# Tuning a minibinder against an OmpA-like domain-containing protein

The target is an OmpA-like domain-containing protein from Alteromonadales, and its sequence here may cover only one domain.

Target sequence: MIYPLKQVGITLIMDKIMRIKTFCLTTLCLFSLSVSAANDVYGTVDQLITRSGANGDHAVYFRIEVMKEYSNFETCIANGDELTWQLDLSSPVAQYQFDILKKSYSERLPVRIIGHEDVCANGEAQSDKIFELSPWSWSEYSMKKVAAPK

Starting minibinder, 77 residues: NLLFDDDEGVAVVIKLSNGKEYAVVYDPDDDAYYAYEIDDDDRLLDGDPYQFKGYSNPWVAAHEALRKIRRELRAAQ

Predicted structure:
């Protein structure tokens, strides 16, 4: 039995074409993972910690009980539903940010916090730092005086 | 805190896309939040409220109420 050379040549060409298509699709999927975004969270302050450190190593840490449906964050800053953050005491706005955190803590008011990208890179960080902090509300939520049924 | 022994109180209110509003009120006797529909004068309507146990924060409870009520509205359509 003699197999046609033309049929063998066609089969080899088709196999190379399929391998090229598979490699290109796999390569495209690998590149789609390059998009990174800063931690962007909504929640309420449930811990506010001021620390006096040796050698002037002073810090303010706080924890956010996160509203997960509105938020996007990296897992290294999370312990369950609590996210750990730092306030930069050297910042010219540090006192204004602390006042927002204190009000959120005492009055259970929402805040939005924007932090940084790739905080969990190399696995060393357990907290993010504030880039932007604001009191927050949504159009779906308000505070109103309400009355009992008649 | 809200509507406890009083005729009025301050609550977190959620607004649905259909224009209905619900007031989220805490009952310390039950240790639960309740979402009551309210009318245009911000008065709680009589009816069966939604109950939410295990929340310490009225904003988190209100968020869960919004999610649940939206899910039910979609399922009824």
């Amino acid at each position: 039995m003699i197999y046609p050379l033309k049929q063998v040549g066609i089969t080899l060409i088709m196999d190379k074409i399929m391998r090229i298509k598979t490699f290109c699709l796999t390569t495209l999927c690998l590149f789609s993972l390059s998009v990174s975004a800063a931690n962007d969270v909504y929640g309420t302050v449930d811990q506010l910690i001021t620390r006096s450190g040796a050698n002037g190593d002073h810090a303010v840490y706080f924890r956010i009980e996160v509203m997960k449906e509105y938020s996007n964050f990296e897992t290294c800053i999370a312990n369950g539903d609590e996210l750990t953050w730092q306030l930069d005491l050297s910042s010219p706005v540090a006192q204004y940010q602390f006042d927002i955190l204190k009000k959120s803590y005492s009055e259970r008011l929402p805040v939005r916090i924007i932090g940084h990208e790739d905080v969990c890179a190399n696995g060393e960080a357990q907290s993010d730092k504030i880039f932007e902090l604001s009191p927050w509300s949504w159009s779906e939520y308000s505070m109103k005086k309400v009355a009992a049924p008649k | 805190n809200l509507l406890f022994d009083d005729d009025e109180g301050v609550a977190v209110v959620i607004k649905l896309s259909n224009g209905k509003e619900y007031a989220v009120v805490y009952d310390p006797d039950d240790d639960a939040y309740y979402a009551y529909e309210i009318d245009d004068d911000d008065r709680l309507l009589d009816g069966d409220p939604y109950q939410f146990k295990g929340y310490s924060n009225p904003w988190v409870a209100a968020h869960e109420a919004l999610r649940k009520i939206r899910r039910e509205l979609r399922a009824a359509q």

The site follows the target's C-terminal strand and its flanking loops, from Glu140 to Lys150, with neighbouring patches around Tyr70 and Pro110. The binder's first strand pairs with this strand through backbone hydrogen bonds, while its helix lies against target Tyr141.

Every structure and every effect on binding described here is predicted by computation, not measured. Each step applies script-chosen swaps to the reference, the best design so far. Residues belong to the binder unless marked as the target's.

## 1. p.Leu66Pro

Leu66, in the helix, rests against target Glu140 and Tyr141. Proline is predicted to be damaging, and no reliable complex emerges. It probably distorts the helix as well as removing leucine's packing.

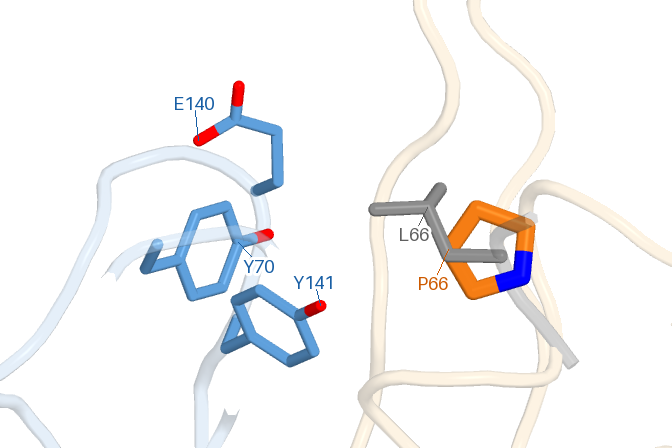
The p.Leu66Pro variant is overlaid on the reference pose, with the old side chain gray, the new one orange, and target Tyr70, Glu140 and Tyr141 blue. These views use one predicted model apiece and draw its polar contacts as dashes; some don't hold up in repeat predictions, and the text doesn't count them.

## 2. p.Ala11Met and p.Glu21Asp

Both positions meet target Lys144: Ala11 through first-strand backbone pairing, and Glu21 through a salt bridge from the second strand. The pair is predicted to be neutral and is not kept. Met11 retains the pairing and reaches target Val146, while the shorter Asp21 only grazes the lysine. Either the bridge is dispensable or gains elsewhere offset it.

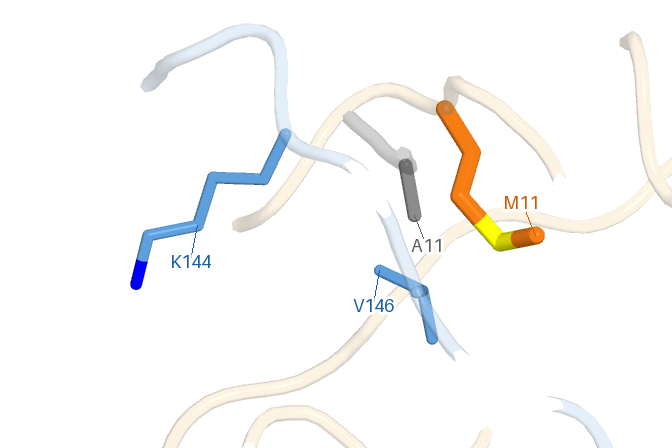
The p.Ala11Met swap appears beside target Lys144 and Val146.

## 3. p.Glu21Lys and p.Leu44Phe

Glu21 pairs with target Lys144; the loop residue Leu44 touches target Val146 and Pro149 and shares a backbone hydrogen bond with target Ala147. By the model, this variant is less likely to bind, and its placement is uncertain. Repulsion between lysines or crowding by the ring could be responsible.

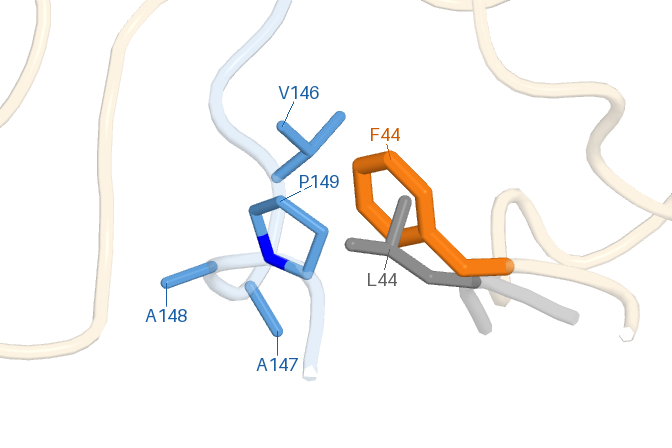
The p.Leu44Phe swap is shown with target Val146 through Pro149.

## 4. p.Asp7Glu and p.Lys15Arg

Asp7, in a loop, and Lys15, in the first strand, make backbone hydrogen bonds to target Ala148 and Glu140, respectively. Together the swaps are predicted to boost binding, and they enter the reference. Both charges and both bonds persist, so the contacts do not explain the gain.

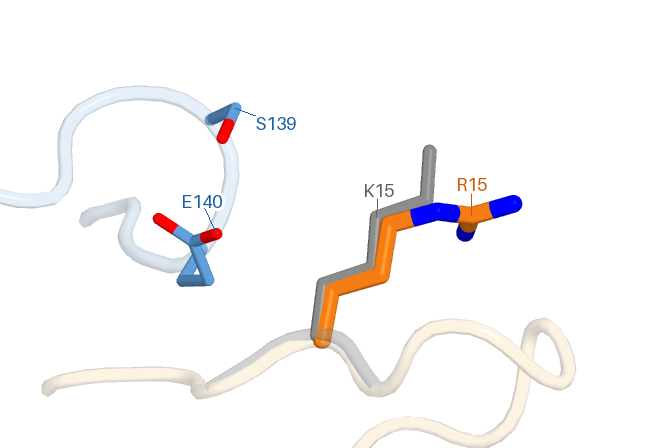
The p.Lys15Arg swap appears near target Ser139 and Glu140, with the old binder overlaid on the new pose.

## 5. p.Gly9Val and p.Asp42Asn

Gly9, in the first strand, pairs with target Val146. The loop residue Asp42 touches that valine, bonds to the backbone of target Ala147 and forms a salt bridge with target Lys144. The swaps are predicted to be tolerated, without displacing the reference. The backbone bonds survive, although position 42 loses its bridge and Glu8 loses one to target Lys145. New packing by Leu3 may compensate.

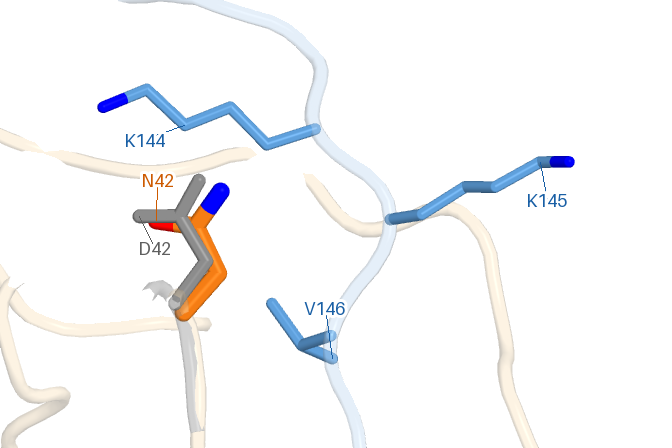
Target Lys144, Lys145 and Val146 accompany p.Asp42Asn, with the old binder overlaid on the new pose.

## 6. p.Leu3Ile

Leu3, in the N-terminal loop, has no lasting contact with the target. The predicted effect is neutral, and the reference stands. Isoleucine finds no steady partner either, which probably explains the indifference.

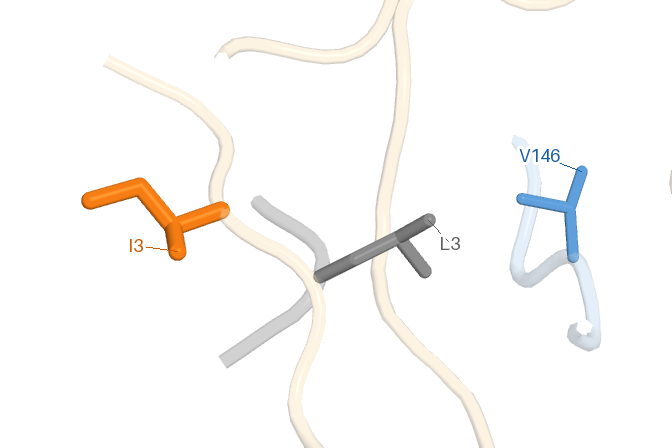
The p.Leu3Ile swap is shown with target Val146.

## 7. p.Leu66Val

Leu66 extends from the helix to target Glu140 and Tyr141. Valine is predicted to diminish binding, leaving no dependable pose. Shorter and less suited to a helix, it may share proline's drawbacks in reach and backbone preference.

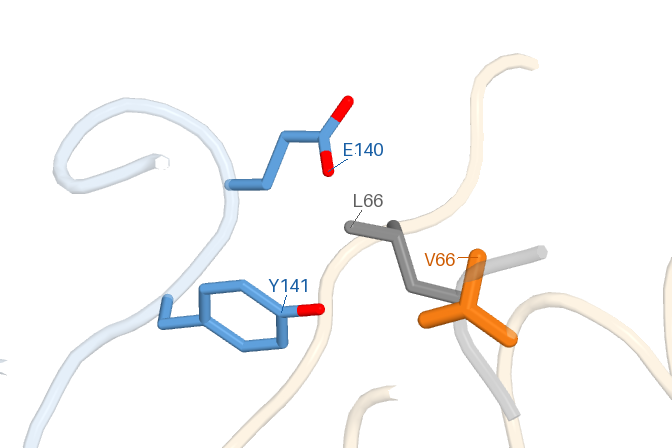
The p.Leu66Val swap appears beside target Glu140 and Tyr141.

## 8. p.Arg43Glu and p.His63Phe

The loop residue Arg43 lies along target Ala147 to Lys150, close to that lysine's like charge. His63, in the helix, touches target Tyr70 and Trp136 and hydrogen-bonds to target Tyr141. The combination is predicted to be deleterious. Glu43 merely brushes target Ala147, while Phe63 lies against target Met67, Glu69 and Tyr70 without the hydrogen bond. Either loss could outweigh any relief of repulsion.

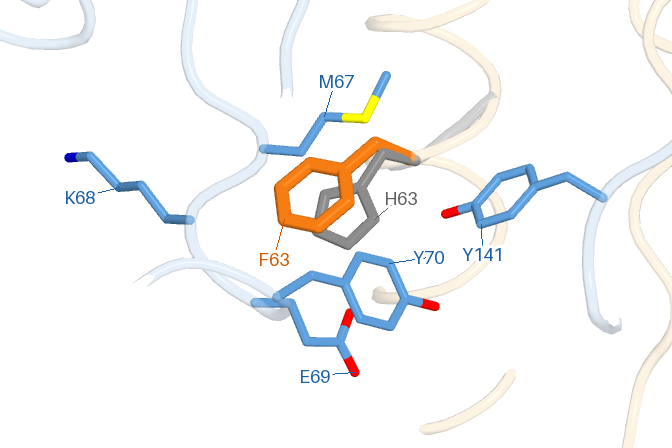
Target Met67 through Tyr70 and Tyr141 accompany p.His63Phe, with the old binder overlaid on the new pose.

## 9. p.Glu21Leu and p.Asp42Arg

Glu21 and Asp42 both form salt bridges with target Lys144. This variant is far less likely to bind, by the model, and cannot be placed with confidence. Each bridge was lost separately in a tolerated variant, so the likely trouble is removing both, or bringing a positive charge near the lysine.

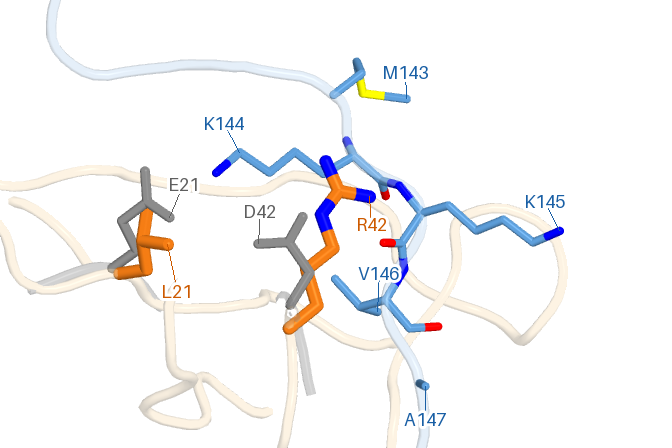
The p.Glu21Leu and p.Asp42Arg variant is overlaid on the reference pose beside target Met143 through Ala147.

## 10. p.Val12Pro

Val12, in the first strand, only skims target Tyr141, Ser142 and Met143. Proline is predicted to be highly advantageous and joins the reference. It nestles against target Met143, while Tyr55 gains contact with target Glu69. Proline often disrupts strands, but here the flanking residues supply the backbone bonds to the target, so its ring may stiffen a suitable conformation without interrupting the pairing.

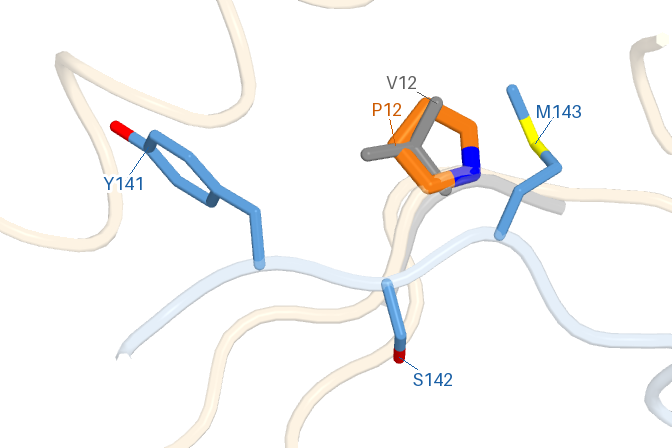
The p.Val12Pro swap is shown with target Tyr141, Ser142 and Met143.

## 11. p.Trp59Leu and p.Arg70His

In the helix, Trp59 sits among target Met67, Pro110, Tyr141 and Met143 and hydrogen-bonds to the backbone of target Arg108. Arg70 forms a salt bridge with target Glu140. The swaps are predicted to be severely damaging. The binder shifts, leaving Leu59 without a steady partner and His70 against target Glu69 and Tyr70. Loss of the broad indole is a plausible cause, but the lost bridge may also matter.

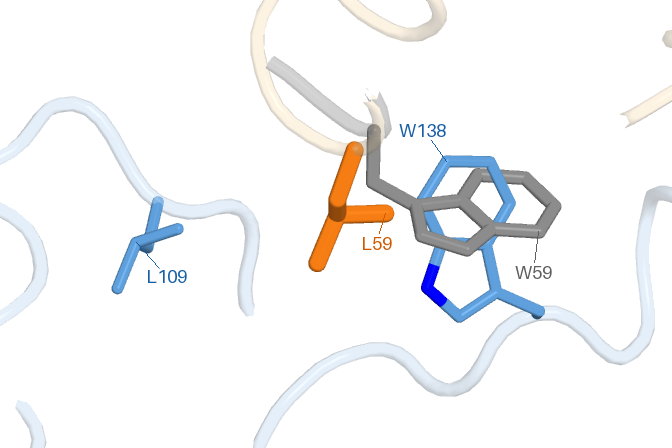
Target Leu109 and Trp138 accompany p.Trp59Leu, with the old binder overlaid on the new pose.

## 12. p.Leu3Glu and p.Asp5Thr

In the N-terminal loop, Leu3 now grazes target Val146, and Asp5 has no stable contact. This pair is predicted to be beneficial and is carried forward. Neither new residue holds the target, but Leu2 gains packing against target Met143, and Phe4 against target Val146 and Ala147. The benefit may come indirectly, from a rearranged loop.

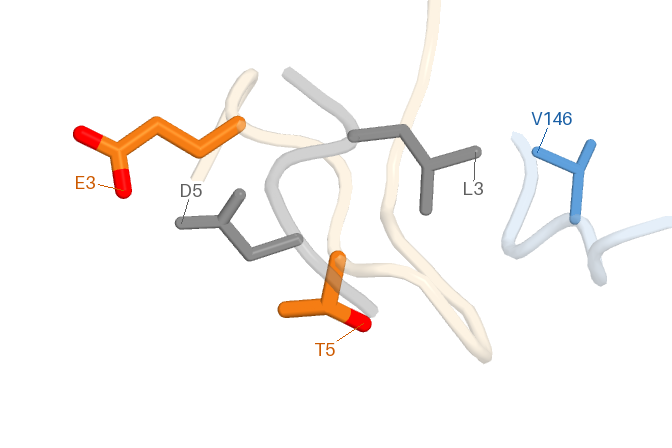
The p.Leu3Glu and p.Asp5Thr swaps appear with target Val146.

## 13. p.Val60Ala

Val60, in the helix, fits against target Met67, Glu69 and Tyr70. Alanine is predicted to diminish binding sharply. It still touches target Met67 and Tyr70, adding a backbone hydrogen bond to the latter, but loses target Glu69, and some N-terminal packing disappears. Valine's bulk probably helps seat the helix.

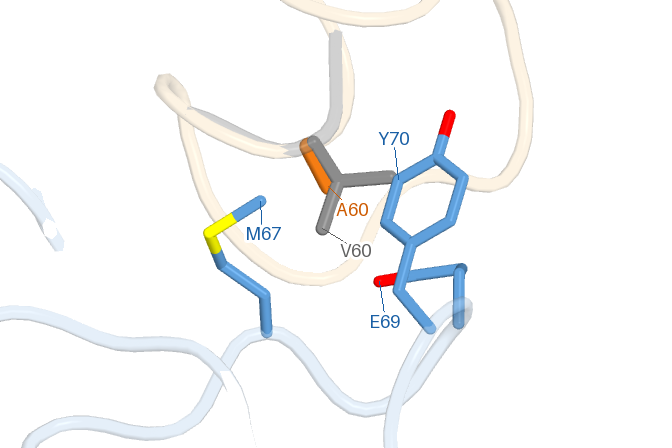
Target Met67, Glu69 and Tyr70 accompany p.Val60Ala, with the old binder overlaid on the new pose.

## 14. p.Val60Ala and p.Leu66Phe

Along the helix, Val60 meets target Met67, Glu69 and Tyr70, and Leu66 meets target Glu140 and Tyr141. The predicted effect is strongly deleterious, with no trustworthy arrangement of the chains. Since p.Val60Ala is very costly alone, phenylalanine's share is unclear.

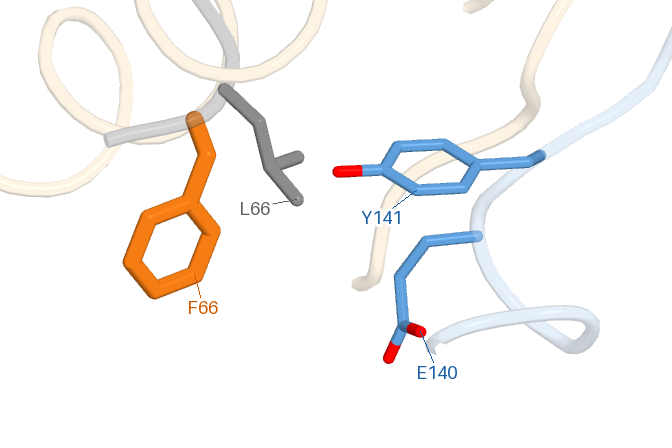
The p.Leu66Phe swap is overlaid on the reference pose beside target Glu140 and Tyr141.

## 15. p.Ile14Val

Ile14, in the first strand, leans on target Tyr141. With valine, the design is much less likely to bind, by the model. The tyrosine contact remains, but Arg15, Arg43 and Tyr55 each lose some packing. One missing carbon may loosen the fit well beyond its own position.

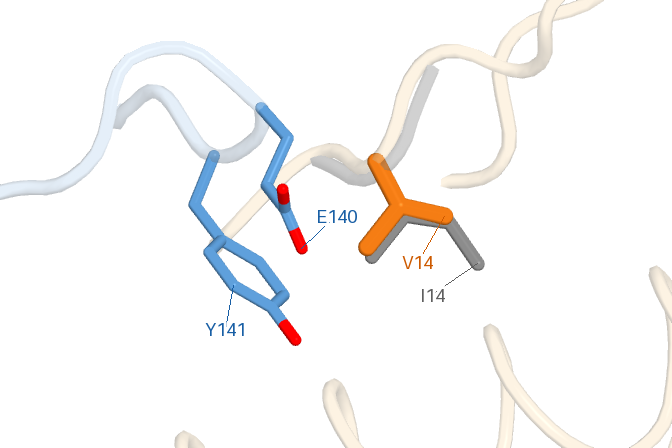
Target Glu140 and Tyr141 accompany p.Ile14Val, with the old binder overlaid on the new pose.

## 16. p.Tyr55Phe

Tyr55, in the loop before the helix, rests on target Glu69. Removing its hydroxyl is predicted to be very damaging. Phe55 keeps the contact, and although Arg15 loses its packing against target Glu140, the contacts hardly account for so large an effect.

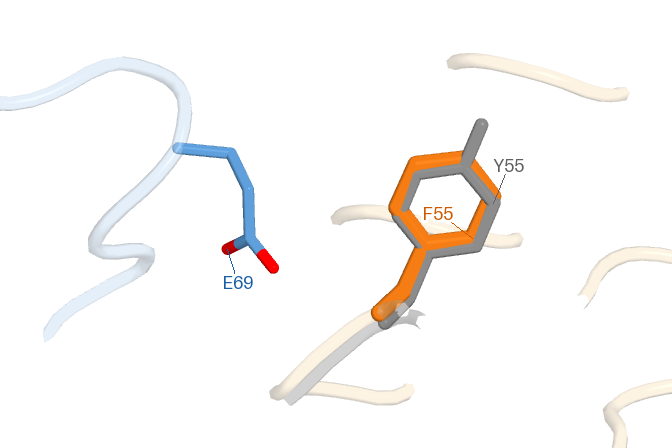
The p.Tyr55Phe swap appears beside target Glu69.

## 17. p.Glu8Asp

Glu8, in the first strand, touches target Lys145 and Ala147 and forms a salt bridge with the lysine. Aspartate is predicted to diminish binding greatly. It scarcely reaches the lysine, and Glu7 loses its backbone bond to target Ala148. Because losing the bridge is tolerated in step 5, fraying of the strand's end may be the better explanation.

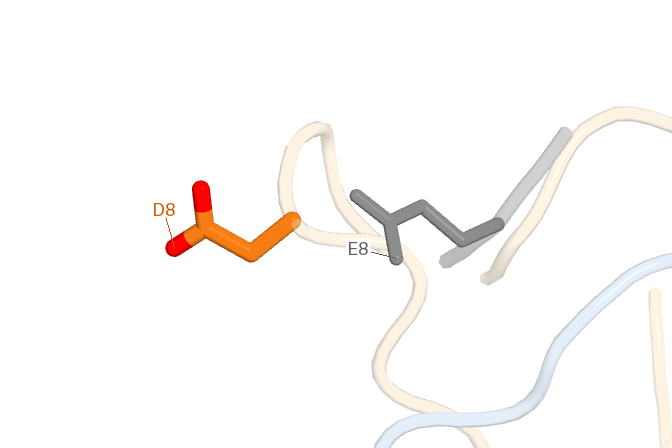
The p.Glu8Asp swap is shown with the old binder overlaid on the new pose and no target residue near enough to draw.

## 18. p.Ile14Val and p.Val60Ala

Ile14 touches target Tyr141 from the strand, and Val60 touches target Met67, Glu69 and Tyr70 from the helix. Trimming both is predicted to be highly deleterious, and the model settles on no convincing complex. Each swap is costly alone, and neither appears to rescue the other.

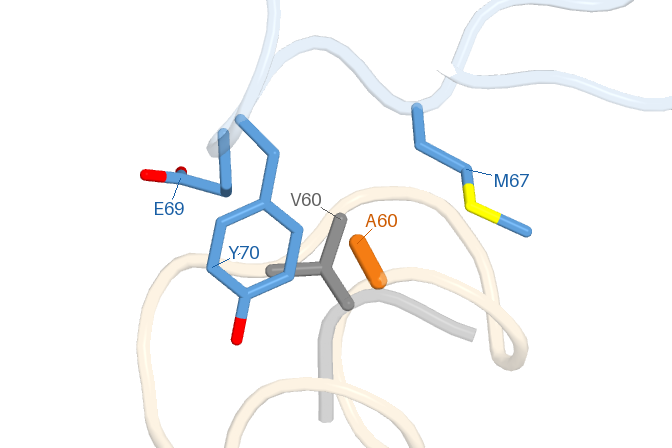
The p.Val60Ala swap is shown with target Met67, Glu69 and Tyr70.

## 19. p.His63Trp

His63 lies against target Tyr70 and Trp136 and hydrogen-bonds to target Tyr141. By the model, tryptophan makes binding far less likely, and the pose becomes uncertain. The larger ring probably cannot fit this aromatic niche while preserving the hydrogen bond.

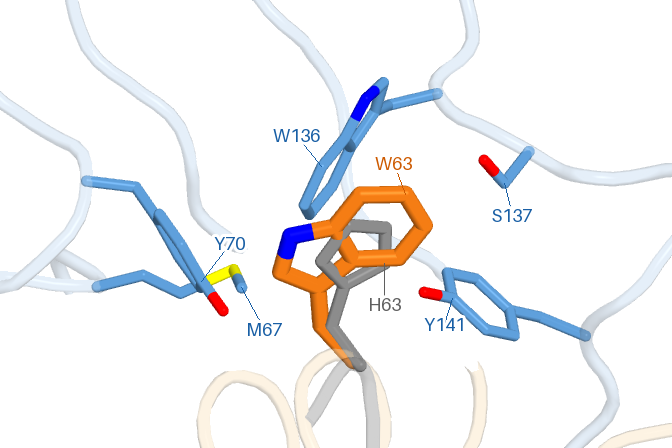
The p.His63Trp variant is overlaid on the reference pose among target Met67, Tyr70, Trp136, Ser137 and Tyr141.

## What the target asks of a binder

The best design comes from step 12 and carries p.Leu3Glu, p.Asp5Thr, p.Asp7Glu, p.Val12Pro and p.Lys15Arg. Its interface is confidently modelled, and it is predicted to be far more likely to bind than the starting design.

Final sequence: NLEFTDEEGVAPVIRLSNGKEYAVVYDPDDDAYYAYEIDDDDRLLDGDPYQFKGYSNPWVAAHEALRKIRRELRAAQ

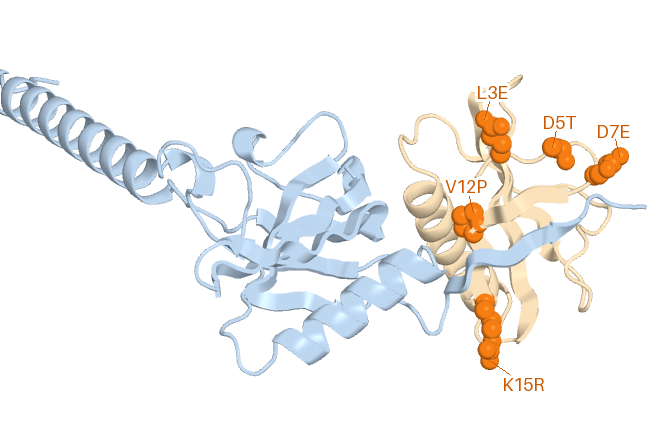
The final complex shows the target in pale blue and the binder in pale orange, with side chains changed from the start as orange spheres.

The predictions favor a binder whose residues 7 to 15 pair with the backbone of target Glu140 to Ala148, with glutamate's length at position 8, proline at 12 and isoleucine's bulk at 14. They also favor at least one acid, at 21 or 42, facing target Lys144, and an N-terminal loop that lets Leu2 and Phe4 reach the target.

In and around the helix, single swaps support tyrosine at 55, valine at 60, the compact, hydrogen-bonding histidine at 63 and leucine at 66. Arg43, Leu44, Trp59 and Arg70 also look worth keeping, though that evidence comes from paired swaps. The predictions argue against proline in the helix, added positive charge near target Lys144, a larger ring at 63 and shortening the well-packed side chains, even by one carbon.